# Reading a minibinder interface on NrdH-redoxin

The binder covers a patch of NrdH-redoxin from Leucobacter where surface loops meet the start of a helix. The patch offers exposed aromatic rings, a leucine, accessible backbone and nearby acidic side chains. Every structure and binding outcome here comes from computation, with nothing tested at the bench.

Target: MHVDEGEAREPGTPAAELADYLPRPGSVTVFSAAWCGYCTALKAGLARAGTEVREVMIEEDPAAERIAIAANGGDWLIPTVVFSDGSIRVNPGVRGVSERLQQIDDGV

Starting binder: SEEESDEEDEEIWRRIKRIMREVIKEVLKEEGLDPDEKAERIYRRLLFEHPIMLRYIFQKLKEDDNEEKVRRIIRMQVKQILRQL

Structure prediction before any mutation:
């Protein structure tokens, strides 16, 4: 029988945990699952666009799950895409990813 | 045998469809929504718009008999569909 706080990897805030998932500029981290057709389509489209993707299997990653829930107002939705500046987009599609990457690149 | 495997597969699909209807009702009730209005739309979307999920959960029942994981996956997909309605 364990106290609940001893099982957490971090203080439990999604903002603090997000740092572990930040990609390099020009690439993205995608919270995904094997059963997710939208995730499969996004990965394929990003590969064709030449965008590097770090895929995180959210069912195996409690911190990623907490981040996705917080970004989505309390629901676990995928694909969730994390950008280098810490911004997050839920199910943005290839165009949405490309546009956000360009926005970030322009602001540097 | 092939006949035994076919019957097992049919039972697994019937089980999946039953679970889908149960989970849809549970989610709609939690959201304070009338299941009579939306349940069939969500069910049809699960069956016809999410083949990768269907294959994955079929394998999880067949290989691992892991109904808890199957319910969790269906639940998340139902919630995603509901936000699109």

The binder has 85 residues and approaches mainly with helices 3 and 4. Its Ile52, Tyr56, Ile73 and Met76 surround target Trp35, while its Gln80 and Arg83 rest on target Leu77. Substitutions are always in the binder. Each variant is compared with the parent, the best design so far, and its substitutions carry forward only if it improves on that parent.

## 1. H50V+R72M

H50V+R72M is a predicted regression from the parent. Binder His50, in a loop, lies against target Tyr38, and Arg72 on helix 4 grazes target Glu59. The variant gives up a ring and a positive charge, and no reliable pose emerges to show which matters.

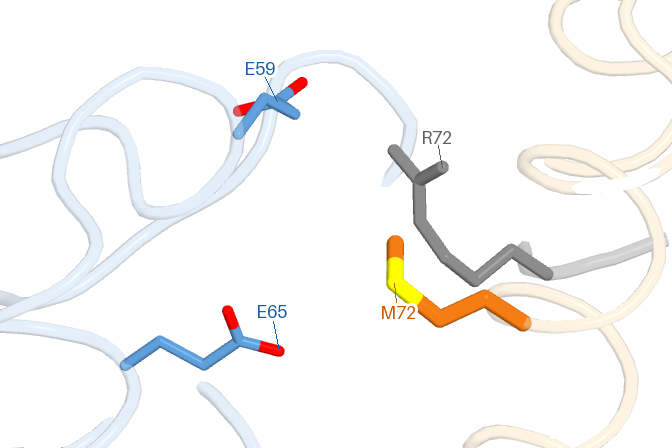
R72M near target Glu59 and Glu65, with the old side chain gray, the new one orange and target residues blue. Only one of the repeated predictions is pictured each time, with dashes for its possible hydrogen bonds; the text goes by what most predictions agree on, which may be fewer bonds.

## 2. I73L+M76I

With I73L+M76I, modelled binding moves downward. Both new helix 4 side chains still meet target Trp35, and Ile76 still reaches target Trp76, but binder Ile52 loses target Gly37 and Thr40. Reshaping hydrophobic side chains may disturb the fit of a neighbouring helix.

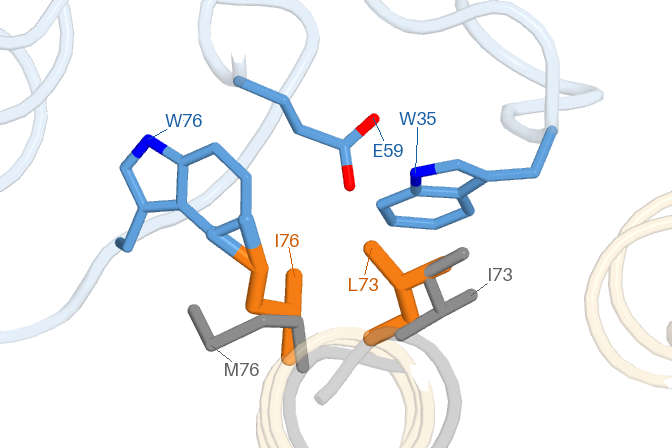
M76I and I73L beside target Trp35, Glu59 and Trp76.

## 3. Q80E+R83K

Q80E+R83K is a large loss for predicted binding. In the parent both residues lean on target Leu77, and Gln80 hydrogen-bonds to the backbone of target Ile78. Glutamate lacks glutamine's hydrogen-bond donor, a possible cost, but the variant cannot be placed with confidence.

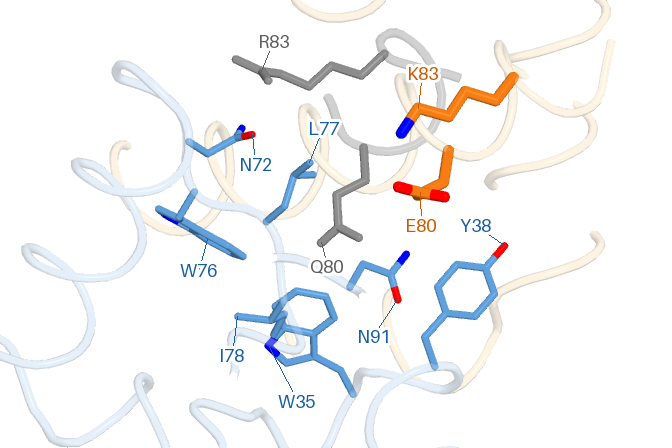
Q80E and R83K near target Tyr38, Leu77, Ile78 and Asn91.

## 4. M76Q+Q80E

M76Q+Q80E falls behind the parent in the prediction. Gln76 keeps target Trp35, trades Trp76 for Leu77 and Ile78, and takes over the hydrogen bond to the Ile78 backbone. Glu80 moves to target Tyr38.

The pose shifts, adding contacts that include a salt bridge from binder Lys69 to target Glu65. However, binder His50 leaves Tyr38, and Ile52 leaves Gly37 and Thr40. The new contacts apparently do not repay the old.

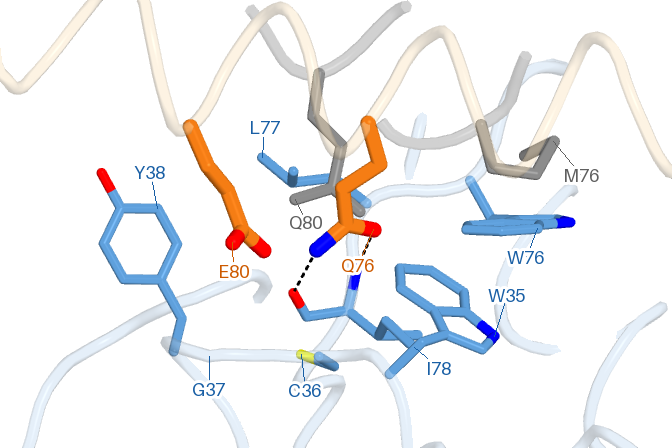
M76Q and Q80E among target Trp35, Tyr38, Trp76, Leu77 and Ile78.

## 5. Y56R+M76Q

Per the model, Y56R+M76Q weakens binding. In the parent, Tyr56 on helix 3 covers target Ala34 and Trp35, and Met76 touches both target tryptophans. More polar replacements may suit these surfaces poorly, though the pose is too uncertain to check.

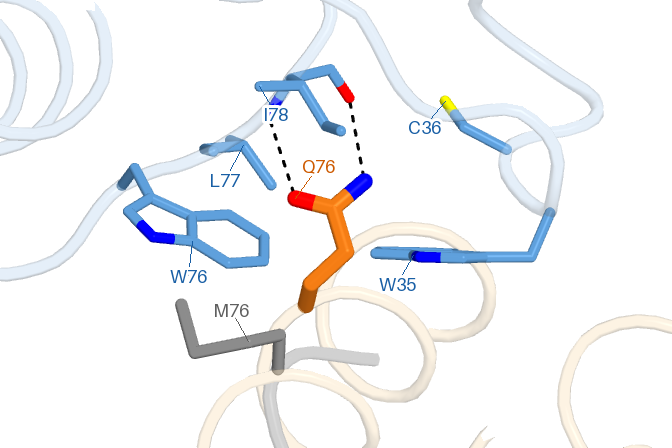
M76Q beside target Trp35, Trp76, Leu77 and Ile78.

## 6. R83S

R83S is a predicted loss for binding. Arg83 on helix 4 rests against target Leu77, whereas serine makes no lasting contact. Arginine's long stem probably serves as a packing surface that serine is too short to supply.

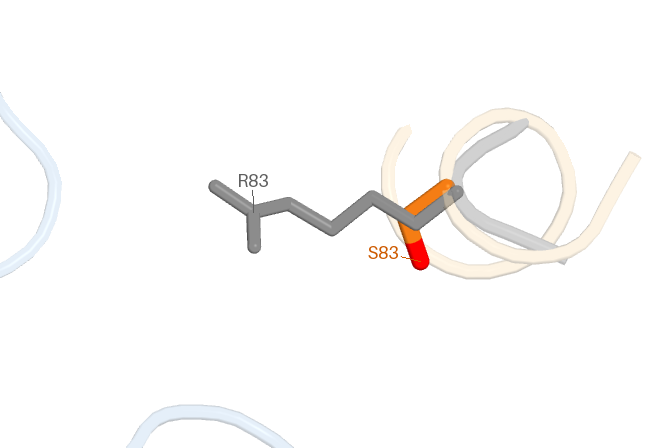
R83S, with the old binder laid onto the new pose and no target residue close enough to draw.

## 7. M76F

M76F is computed to bind less well than the parent. Flexible methionine fits against target Trp35 and Trp76, while phenylalanine yields no dependable pose. An aromatic neighbourhood evidently does not guarantee a welcome for any ring.

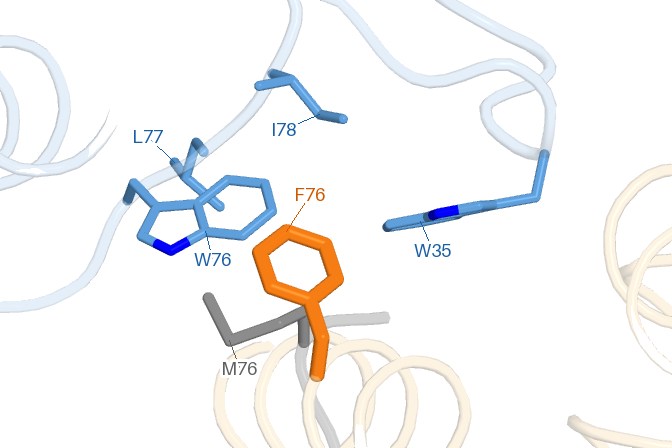
M76F near target Trp35, Trp76, Leu77 and Ile78.

## 8. K69Y+I73F

Modelled binding drops sharply with K69Y+I73F. On helix 4 of the parent, Lys69 brushes target Glu59 and Ile73 sits against target Trp35. The bulky rings may crowd this edge, but with no trustworthy pose that remains a guess.

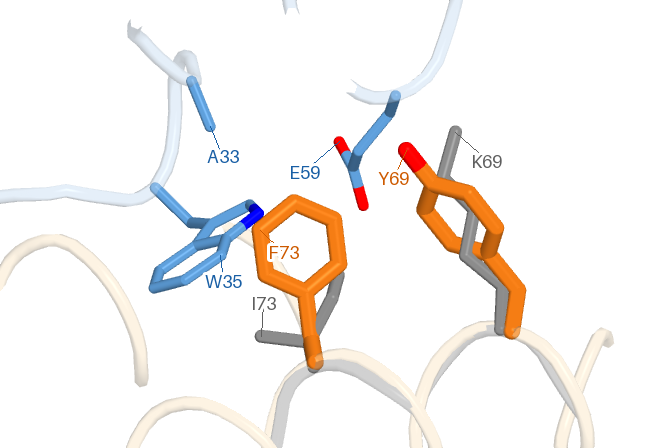
I73F and K69Y, laid onto the parent's pose near target Ala33, Trp35 and Glu59.

## 9. I52W+Q84V

I52W+Q84V costs predicted binding. Ile52 on helix 3 nestles against target Trp35, Gly37 and Thr40, whereas tryptophan only skims Trp35 and Gly37. Val84 also gives up glutamine's faint contact with target Tyr38. Tryptophan may be too large to settle here, although either substitution could contribute.

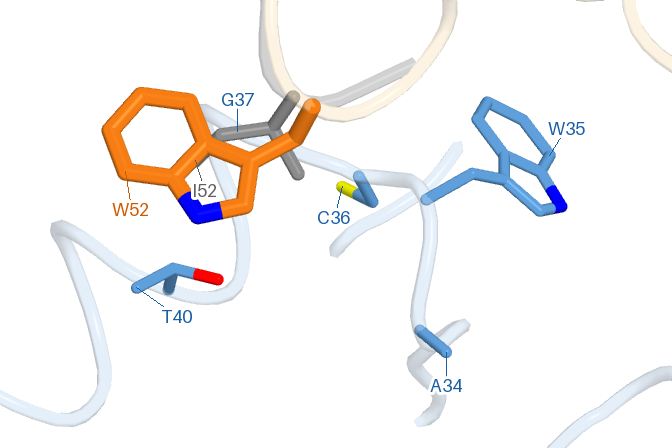
I52W beside target Ala34, Trp35, Gly37 and Thr40.

## 10. M76H+Q80M

M76H+Q80M is a large predicted improvement on the parent. His76 retains methionine's contacts with target Trp35 and Trp76, adds Leu77 and Ile78, and hydrogen-bonds to the Ile78 backbone. Met80 gives up that bond, keeps target Leu77 and extends to Tyr38 and Asn91.

The pair seems to divide the work, with histidine satisfying the backbone while methionine covers more surface. Gln76 also bonds to that backbone in variant 4, so the bond alone is not enough. Neither substitution can take sole credit, and both carry forward.

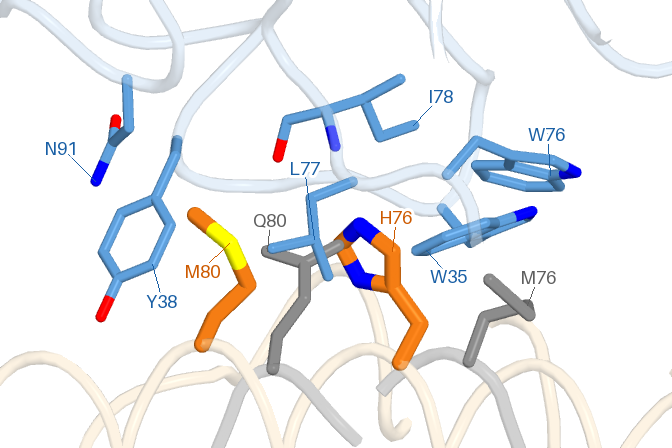
Q80M and M76H against target Trp35, Tyr38, Trp76, Leu77, Ile78 and Asn91.

## 11. K69R

After K69R, computed binding moves steeply downward. In the new parent, Lys69 forms a salt bridge with target Glu59, and arginine forms one too. The contacts do not explain the decline.

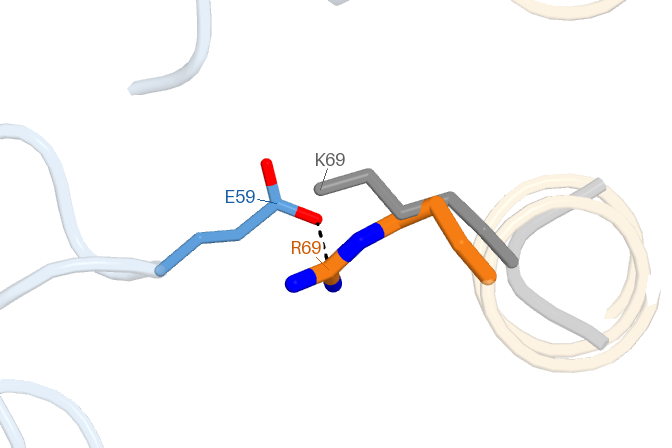
K69R beside target Glu59.

## 12. Y56L+M80L

Y56L+M80L is a major loss for predicted binding. It removes the ring over target Ala34 and Trp35, along with the unbranched chain spanning target Tyr38, Leu77 and Asn91. No convincing pose results. Leucine keeps both sites hydrophobic, so shape or reach probably matters at one or both.

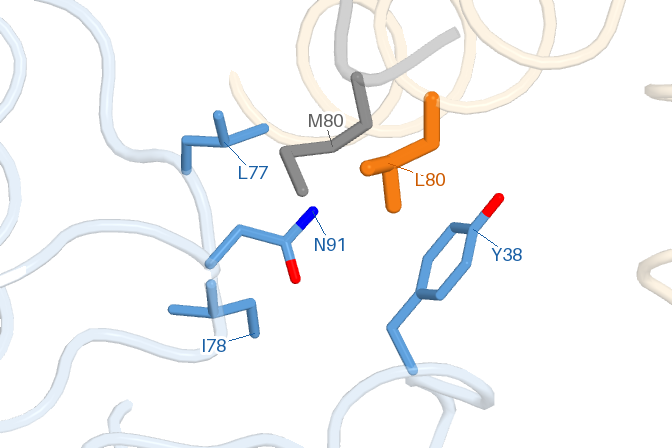
M80L near target Tyr38, Leu77, Ile78 and Asn91.

## 13. I52D

I52D is a severe regression in the model. Aspartate keeps target Trp35 but loses Gly37 and Thr40, and a new hydrogen bond from binder Tyr56 to target Glu59 does not compensate. Carboxylates are costly to shield from water. Taken with variant 9, this suggests that the spot suits a compact hydrophobic side chain.

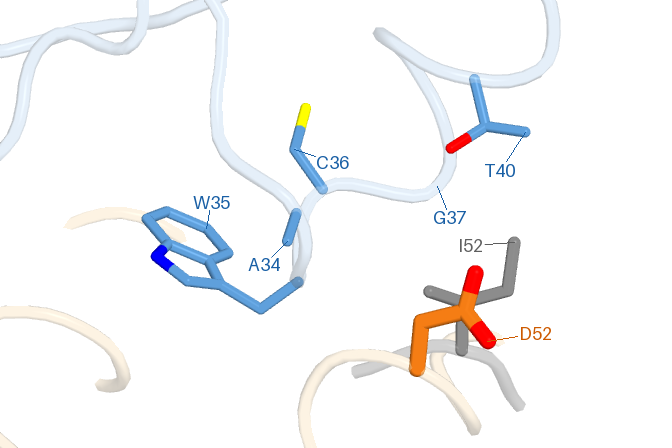
I52D beside target Ala34, Trp35, Gly37 and Thr40.

## 14. E8R+V78T

Per the model, E8R+V78T moves binding upward. Neither binder position 8 on helix 1 nor position 78 on helix 4 holds a steady target contact, before or after. Elsewhere, binder Gln77 now meets target Trp35 and Tyr38, and binder Gln84 settles against Tyr38. The effect may be indirect, perhaps through how helix 4 sits. Both substitutions join the parent.

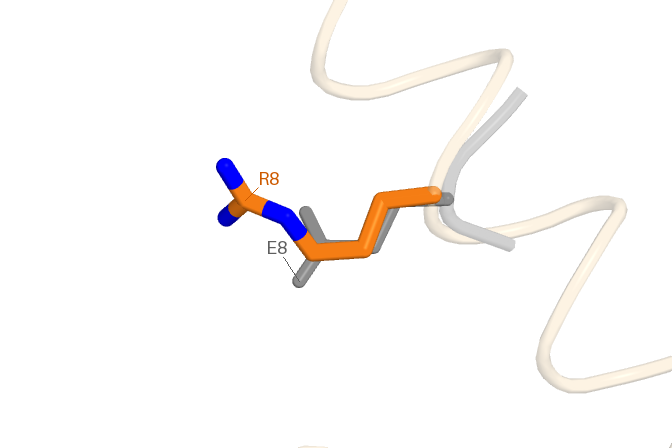
E8R, with no target residue close enough to draw.

## 15. H76F

H76F is a heavy loss for expected binding. Phenylalanine keeps a ring but cannot make histidine's hydrogen bond to the backbone of target Ile78, and the pose becomes unreliable. It also fares poorly against methionine in variant 7, so its bulk may count as well.

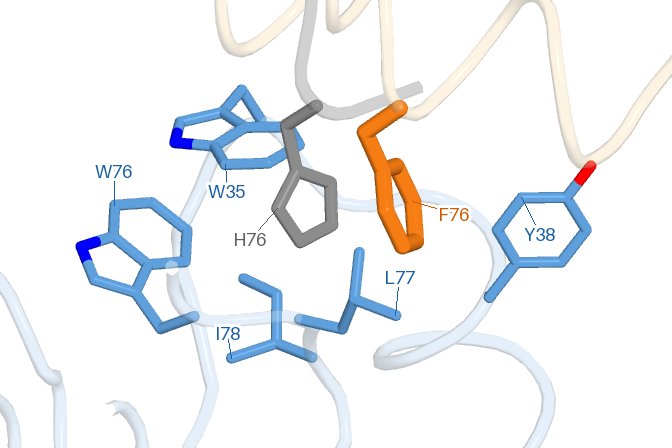
H76F among target Trp35, Tyr38, Trp76, Leu77 and Ile78.

## 16. Q77D

Q77D is a predicted improvement on the parent. Gln77 on helix 4 lies against target Trp35 and Tyr38, which the shorter aspartate only grazes, and binder Gln84 loses its packing on Tyr38. These thinner contacts do not account for the gain. Asp77 carries forward.

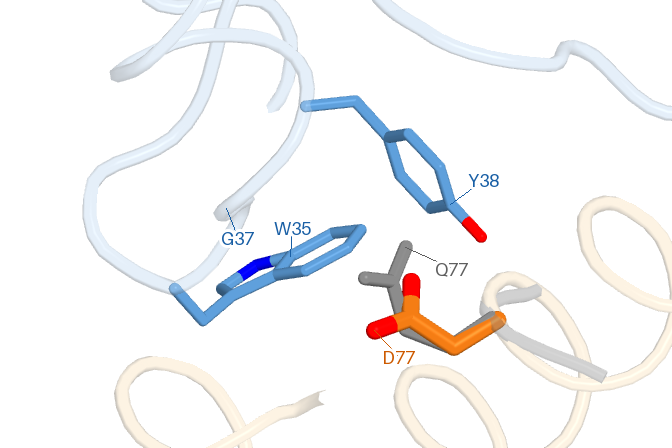
Q77D near target Trp35, Gly37 and Tyr38.

## 17. Y56D+R72Q

With Y56D+R72Q, modelled binding falls a long way. Asp56 keeps target Trp35 but loses Ala34. Gln72 just reaches target Trp76, where the parent's arginine has no stable contact. Trading a broad ring for a small charged group is the likelier cause, though it is not isolated.

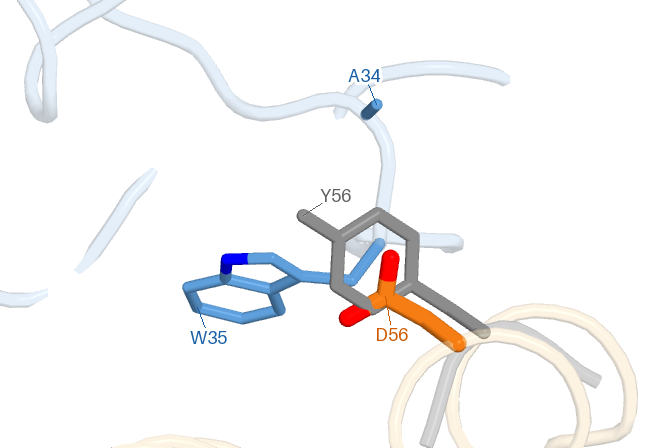
Y56D beside target Ala34 and Trp35.

## 18. R75H

R75H is roughly neutral for predicted binding. Binder Arg75 on helix 4 forms a salt bridge with target Asp75, and histidine loses it. The bridge appears dispensable, perhaps because binder Lys79 can pair with the same aspartate. The parent keeps arginine.

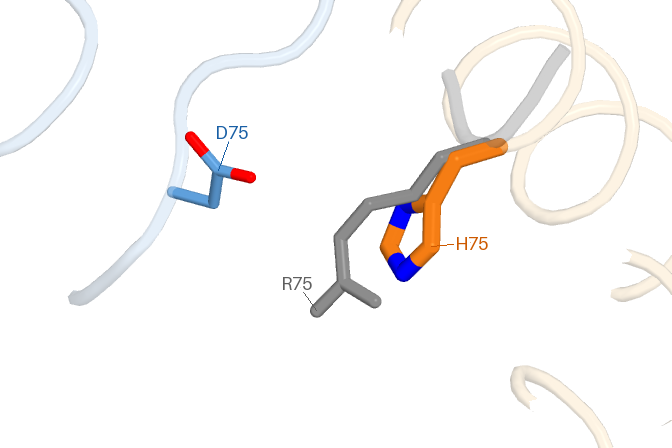
R75H near target Asp75.

## What this target wants

The best design is variant 16, carrying E8R+M76H+Q77D+V78T+Q80M. It is predicted to bind far better than the start, with a confidently modelled interface.

Final binder: SEEESDERDEEIWRRIKRIMREVIKEVLKEEGLDPDEKAERIYRRLLFEHPIMLRYIFQKLKEDDNEEKVRRIIRHDTKMILRQL

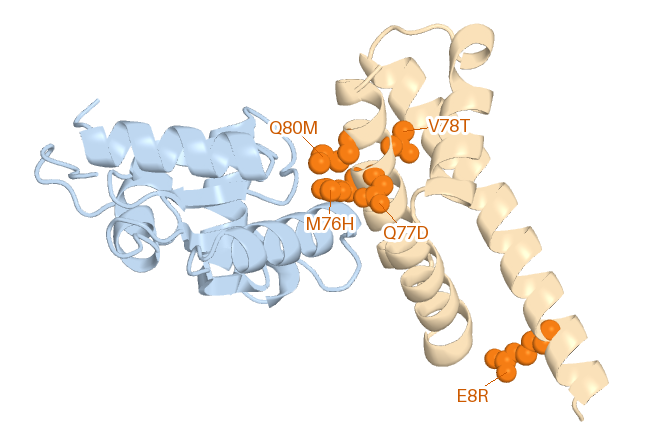
The final complex, with the target pale blue, the binder pale orange and side chains that differ from the start as orange spheres.

The predictions favor close packing around target Trp35: compact, hydrophobic Ile52 reaching Gly37 and Thr40, the ring of Tyr56 over Ala34, and Ile73 alongside. The evidence for binder positions 56 and 73 comes only from paired substitutions.

At the target's loop from Trp76 to Ile78, they favor binder His76, which both packs and bonds to backbone, together with flexible Met80. A long side chain at binder position 83 covers target Leu77, while binder His50 and Gln84 flank target Tyr38.

Around the rim, lysine is preferred to arginine at binder position 69, opposite target Glu59, and Lys79 pairs with target Asp75. Binder Asp77 and the Arg8 and Thr78 pair are favored for reasons that remain unclear.

The predictions discourage phenylalanine at binder position 76, aspartate at 52 and serine at 83. More tentatively, they argue against bulky rings at 52 or 73, glutamate at 80, and removing the ring at 56.